User: The target is a Nudix hydrolase domain-containing protein from Candidatus Uhrbacteria.

Target sequence: MGKFPENAKRVFHGVIFDVYQWEQKMFDGTTEIFERLERPDSVEVIATTPEGNILIQRQQQPDQEEWFTDVIAGRVESGEDHLEGAKRETLEETGYTSDEWVLIDTYSGFSKIVWAMSIFVARHYQKTAEQNLDAGERIEVREVTFNEFIDLVDSHKMKRVSFPIRERCIRAKYDPIKKEEFRKEIFGDL

Starting minibinder: MEVDFEELEELVKDDPEALGGLKLIQYVIESGNESLEEVKKALIKGLKKAKDKKDLAEFVEAGIPALRFLPVENDFDFDFDFDFFSR

Modelled complex:
């Protein structure tokens, strides 16, 4: 009932997307075909070190020569809640672990797309393992200051970062109250 | 680009919330994301209709929630055109 009507059928099964269709009774009694996509949920992690820096990633993918800058992110796997997925992606992509995790935002797809993302802050990051990257990943971990992170987003050098974080960064640059609020979200009151 | 952002900034420079929202709209308009062209056109059109500080602040306030529905995801490289403004 929440995601799909009882009469919905999967009409396409893709690598990332499934497509569902159903016959929908309209207000005038006619019937139309409605359609909705489903994809795996996502997580995004803003990770901080004990020294007060933020981890960022430089990545290269096999079909592109250009490296890009990113934050920790990935898909939630079957049977995994969002926090479990965030911890797994962080460990796999960076080799780091954290002892404090805070959910700071969520958002979901439009009515035509079944998808949700959780955005976490992870604090006190320490490297505890080697990276465990997929064959299609090259990831180099870097540390930046809070102000450098904001500037990377504002200068369009952070290629992929969720809109909720993008908004926080842009507002922080031009509104001191928003900057302090964002700093507290990331680092806590300390 | 047919919008003078420096002029618009001057109208709202004493209102940090409106200024921040304007800058967020400018950020979206100046992005190279071609899948957002219809959204960019709608934002530019709305900015051009603003005649004073009040109009601009109201437009900015109304437009920011809509931007939250843009398809921004780190592992998502599919070019989606969400029909955000056509209805």

Advisor: Every structure and effect discussed here is predicted, and none comes from a binding measurement.

User: What does F78->E do to the binder?

Advisor: It is predicted to leave the stability of the complex about the same. F78, in the binder's tail loop, has no consistent partner in the starting design. Glutamate forms a salt bridge with target K159 as the pose shifts, but an exposed ion pair may gain little over contact with water. The starting design remains the reference.

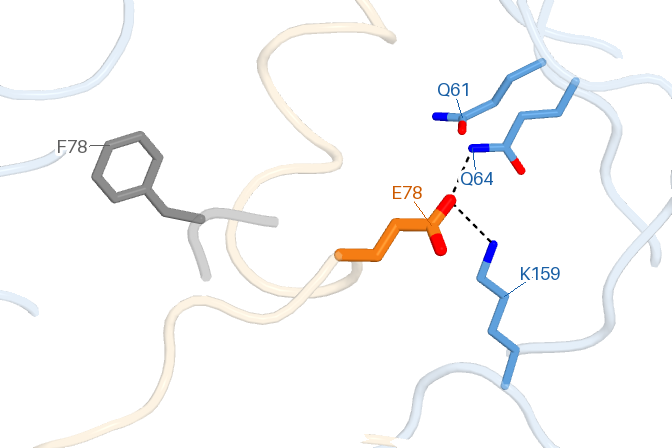
F78->E near target Q61, Q64 and K159, with the old side chain gray, the new one orange and target residues blue. In every panel, a dashed line is a polar contact in that particular model; the text goes by what most predictions agree on, which may be fewer bonds.

User: What about E73->A?

Advisor: No real change in stability is predicted, so the reference stays. The binder moves somewhat, but at this position in its fourth helix neither glutamate nor alanine holds a lasting contact with the target.

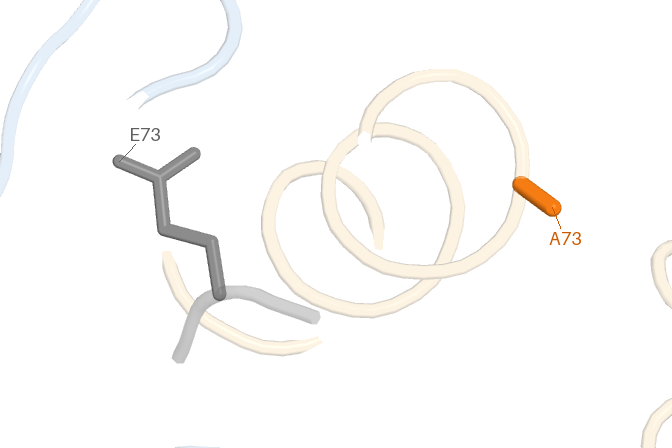
E73->A, with no target residue near enough to show.

User: And N74->V, next door?

Advisor: This mutant is predicted to be about as stable as the reference and is set aside. Neither the polar asparagine nor the nonpolar valine engages the target. In the shifted pose, binder F84 meets target F17, without evident benefit.

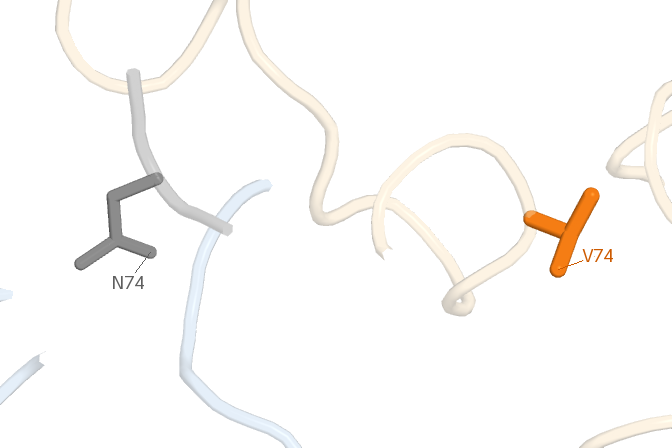
N74->V, with no target residue close enough to appear.

User: How does V72->L fare?

Advisor: The predicted effect is neutral, and valine stays. V72, also in the fourth helix, only grazes target Y107, whereas the longer leucine rests against target F110 in an altered pose. Trading one aromatic neighbor for another seems to add little.

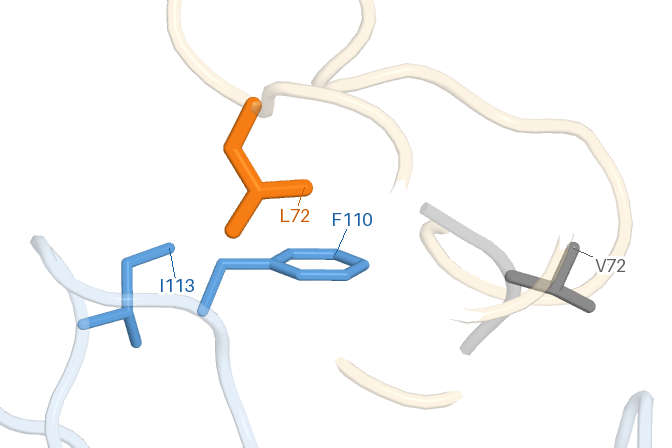
V72->L beside target F110 and I113.

User: What happens with F69->L/L70->N?

Advisor: Together they are predicted neither to stabilize nor to destabilize the complex, and neither is kept. Binder F69 lies against target F110, which leucine only brushes, and position 70 has no steady partner either way. As the binder resettles, its P71 meets target Y107 and its R87 hydrogen-bonds to the backbone of target R75, perhaps offsetting the lost packing.

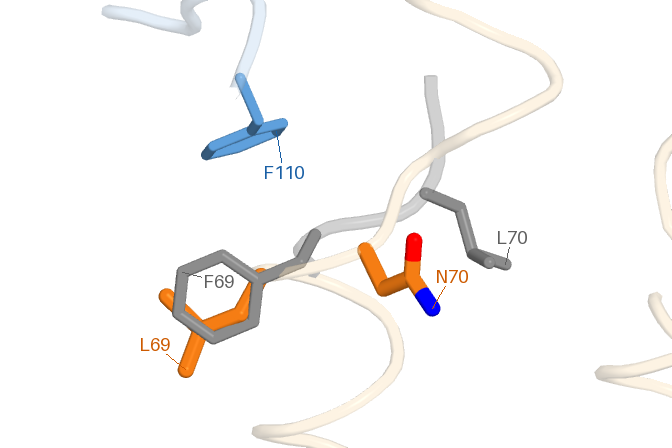
F69->L/L70->N with target F110.

User: What does G20->L do?

Advisor: It is predicted to destabilize the complex, so glycine stays. G20, in the binder's second helix, lightly touches target I170, R171 and Y174. Leucine packs against target E167 and I170, but the pose changes. Binder P16 loses target D175, binder L24 loses target E167, and binder E17 trades its backbone hydrogen bond with target R171 for a salt bridge. Even a new salt bridge from binder K23 to target D154 does not compensate. Glycine probably lets the two helices sit closer than a bulky side chain allows.

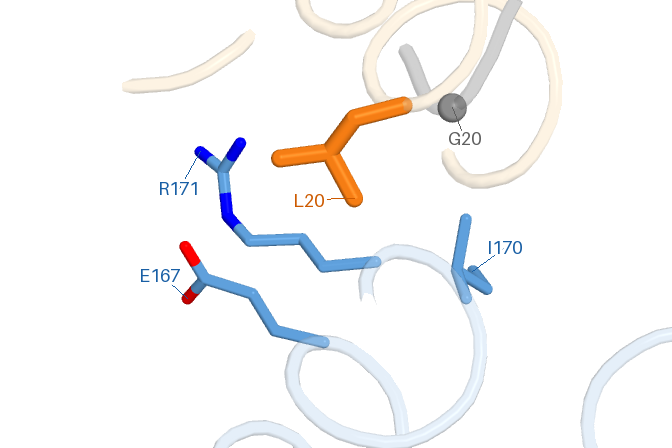
G20->L facing target E167, I170 and R171.

User: What is the result of L24->E/I64->W?

Advisor: This pair is predicted to destabilize the complex severely and is discarded. In the reference, L24 of the second helix nestles among target F163, E167 and I170, while I64 of the fourth skims target E167 and R171. The mutant has no reliable bound arrangement, so its contacts cannot be read. Glutamate may bury a charge beside E167, and tryptophan may be too large, but their effects cannot be separated here.

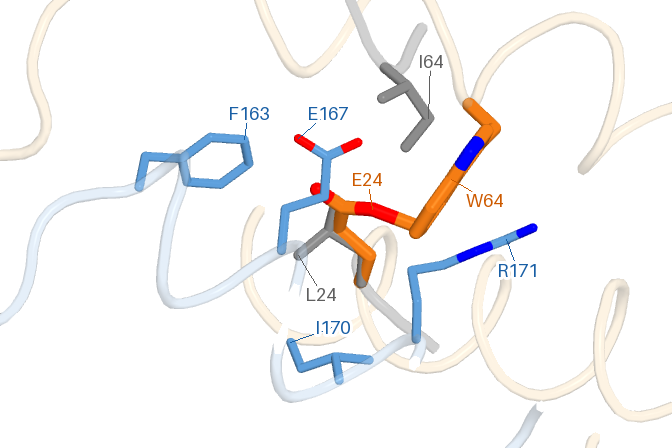
L24->E/I64->W with target F163, E167, I170 and R171.

User: How about E73->V?

Advisor: Predicted stability is essentially unchanged, and so is the reference. The pose shifts, but valine, like alanine and glutamate, finds no steady partner on the target. In this background, the position seems indifferent to which of them it carries.

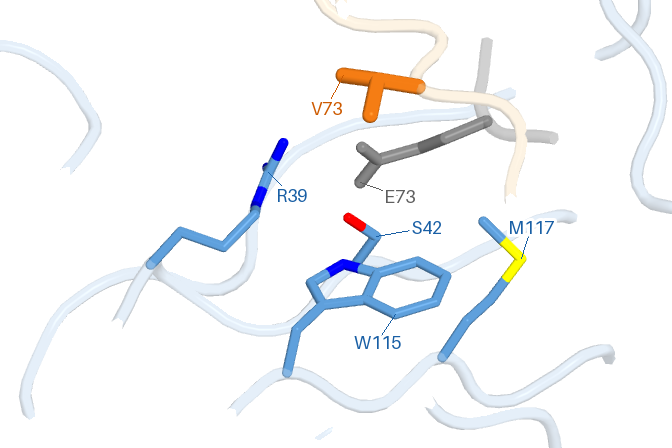
E73->V with target R39, S42, W115 and M117.

User: And L70->Y/N74->R?

Advisor: The complex is predicted to be about as stable as before, so both are left behind. The binder's placement changes, yet neither fourth-helix position makes a persistent target contact before or after. Larger side chains alone do not extend the interface here.

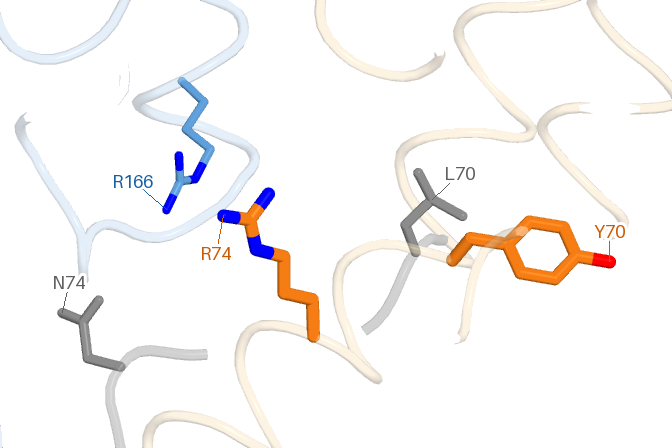
L70->Y/N74->R with target R166.

User: What comes of P71->M?

Advisor: It is predicted to stabilize the complex, and this mutant becomes the reference. Binder P71 has no regular target contact, whereas methionine reaches target F163, a ring already touched by binder L24, L67 and R68. In the new pose, binder V72 packs against target Y107 and S108, and binder E73 hydrogen-bonds to the backbone of target F110. The flexible nonpolar side chain probably helps cover F163, and removing proline may also let the fourth helix settle better.

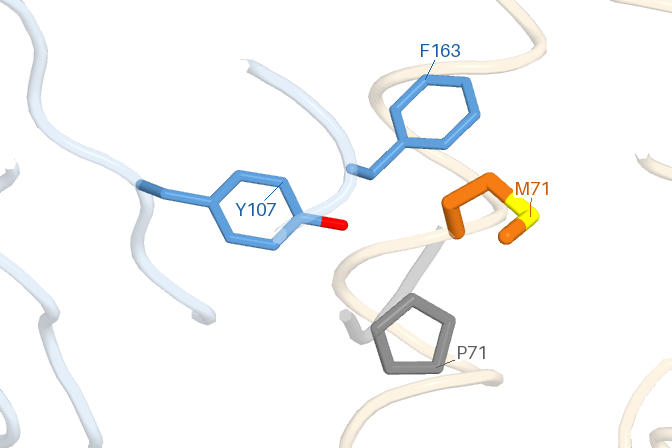
P71->M beside target Y107 and F163.

User: What does L24->I do on that background?

Advisor: The prediction is that it stabilizes the complex, so it joins M71 in the reference. Isoleucine keeps leucine's contacts with target F163, E167 and I170 and adds target R171. It is just as nonpolar but branches nearer the backbone, which may suit this pocket better. The pose also adjusts: binder D75 hydrogen-bonds to target Y107 and binder F85 meets target I16, while binder E73 loses its hydrogen bonds to the backbone of target F110 and S111. The gain may therefore not be purely local.

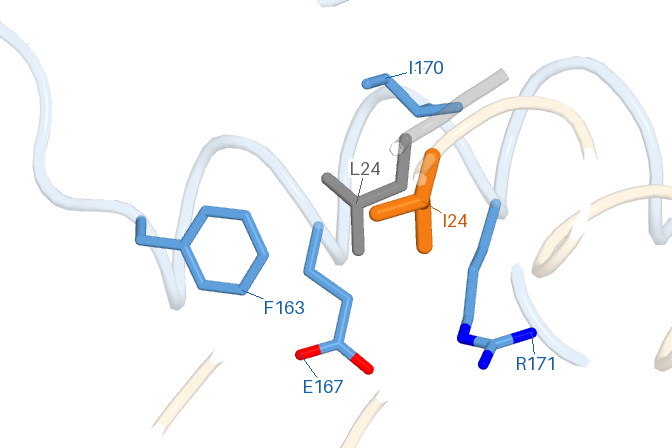
L24->I among target F163, E167, I170 and R171.

User: What about F76->N?

Advisor: Little or no change in stability is predicted, and phenylalanine stays. F76, in the binder's tail, packs against target F17, R39, I113 and W115. Asparagine retains only the I113 contact and a backbone hydrogen bond to R39. Meanwhile, binder F78 takes up target W115, and binder F82 replaces F85 on target I16. Neighboring phenylalanines seem able to stand in for one another.

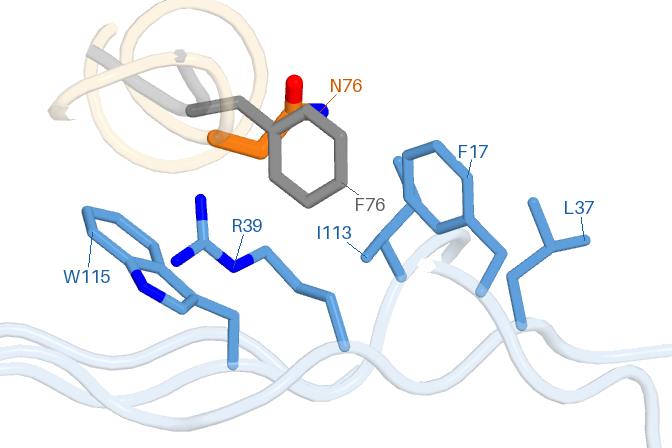
F76->N with target F17, L37, R39, I113 and W115.

User: How does S31->E/F69->M turn out?

Advisor: This mutant is predicted to stabilize the complex, and both mutations enter the reference. Neither S31, in the second helix, nor F69 has a steady target contact in the preceding design. The longer glutamate reaches target H156 and hydrogen-bonds to it, while methionine lies against target F110. Binder E73 regains its hydrogen bonds to the backbone of target F110 and S111, although binder D75 leaves target Y107 and binder F85 leaves target I16. Both new side chains suit their partners, but neither can be credited alone.

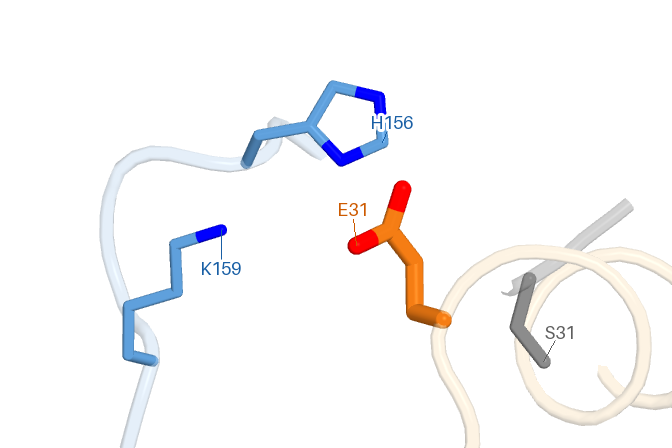
S31->E near target H156 and K159.

User: What does M69->Y do?

Advisor: It is predicted to make no appreciable difference to stability, so methionine is retained. Tyrosine gives up the packing on target F110 and just grazes target S111, and binder E31 loses its hydrogen bond to target H156. In exchange, binder E73 bonds to the backbone of target I113 and binder F85 meets target D63. This suggests that the lost contacts are replaceable.

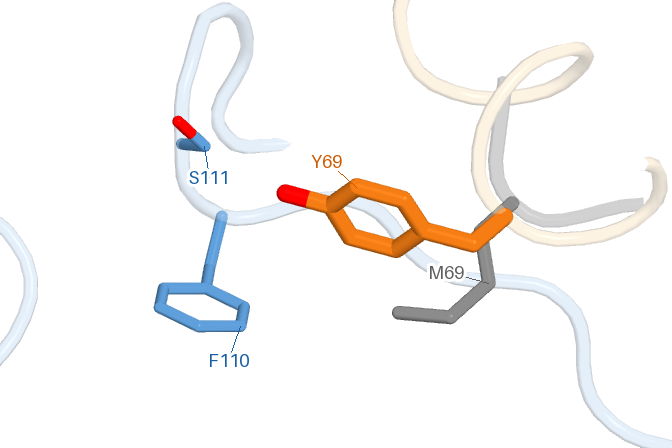
M69->Y beside target F110 and S111.

User: And I24->D?

Advisor: Aspartate is predicted to destabilize the complex greatly, and the reference keeps isoleucine. Binder I24 fits among target F163, E167, I170 and R171, but with aspartate no dependable binding pose emerges. A short, charged side chain probably cannot fill that nonpolar space and may repel E167. This single mutation also suggests that L24->E could have been enough to cause the earlier pair's large loss.

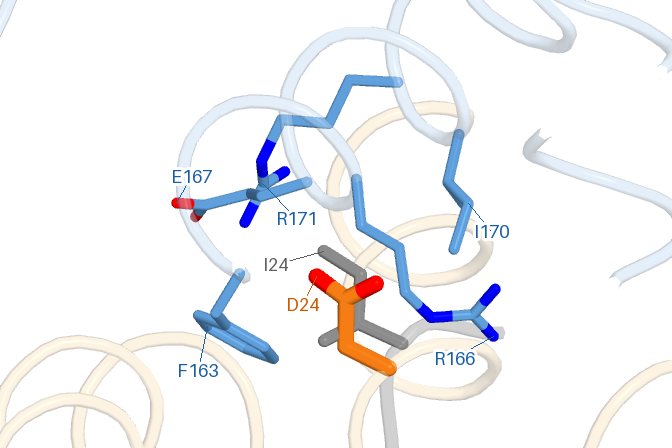
I24->D with target F163, R166, E167, I170 and R171.

User: Which design is best overall?

Advisor: The one carrying L24->I/S31->E/F69->M/P71->M, which is predicted to form a far more stable complex than the starting design.

Its sequence is: MEVDFEELEELVKDDPEALGGLKIIQYVIEEGNESLEEVKKALIKGLKKAKDKKDLAEFVEAGIPALRMLMVENDFDFDFDFDFFSR

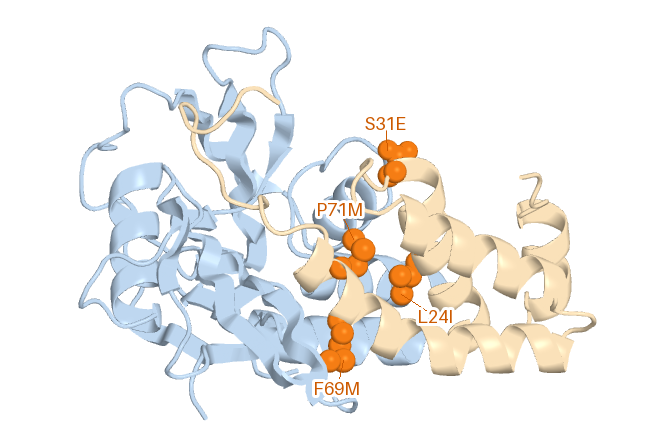
The whole final complex, with the target pale blue, the binder pale orange and the side chains that differ from the start as orange spheres.

User: What does this target want from a binder?

Advisor: The predictions favor nonpolar packing around target F163 and I170. A branched hydrophobic residue belongs at binder position 24, with isoleucine preferred to leucine, and methionine at 71 joins L67 on F163. Binder L19 and K23 cover target Y174, while binder Y27 hydrogen-bonds to target R166 and binder R68 pairs with target D105, though these positions were not varied.

At the edges, the predictions favor E31 and M69 as a pair, facing target H156 and F110, with tyrosine tolerated at 69. Binder V72 and E73 line the target stretch from Y107 to K112. The tail's phenylalanines cover target I16, F17 and W115, but F76 appears dispensable.

The changes to avoid are an acidic residue at binder position 24 and a bulky one such as leucine in place of G20. The substitutions tried at 70, 72, 73, 74 and 78, all on the starting design, bring no predicted gain, even when they add a contact.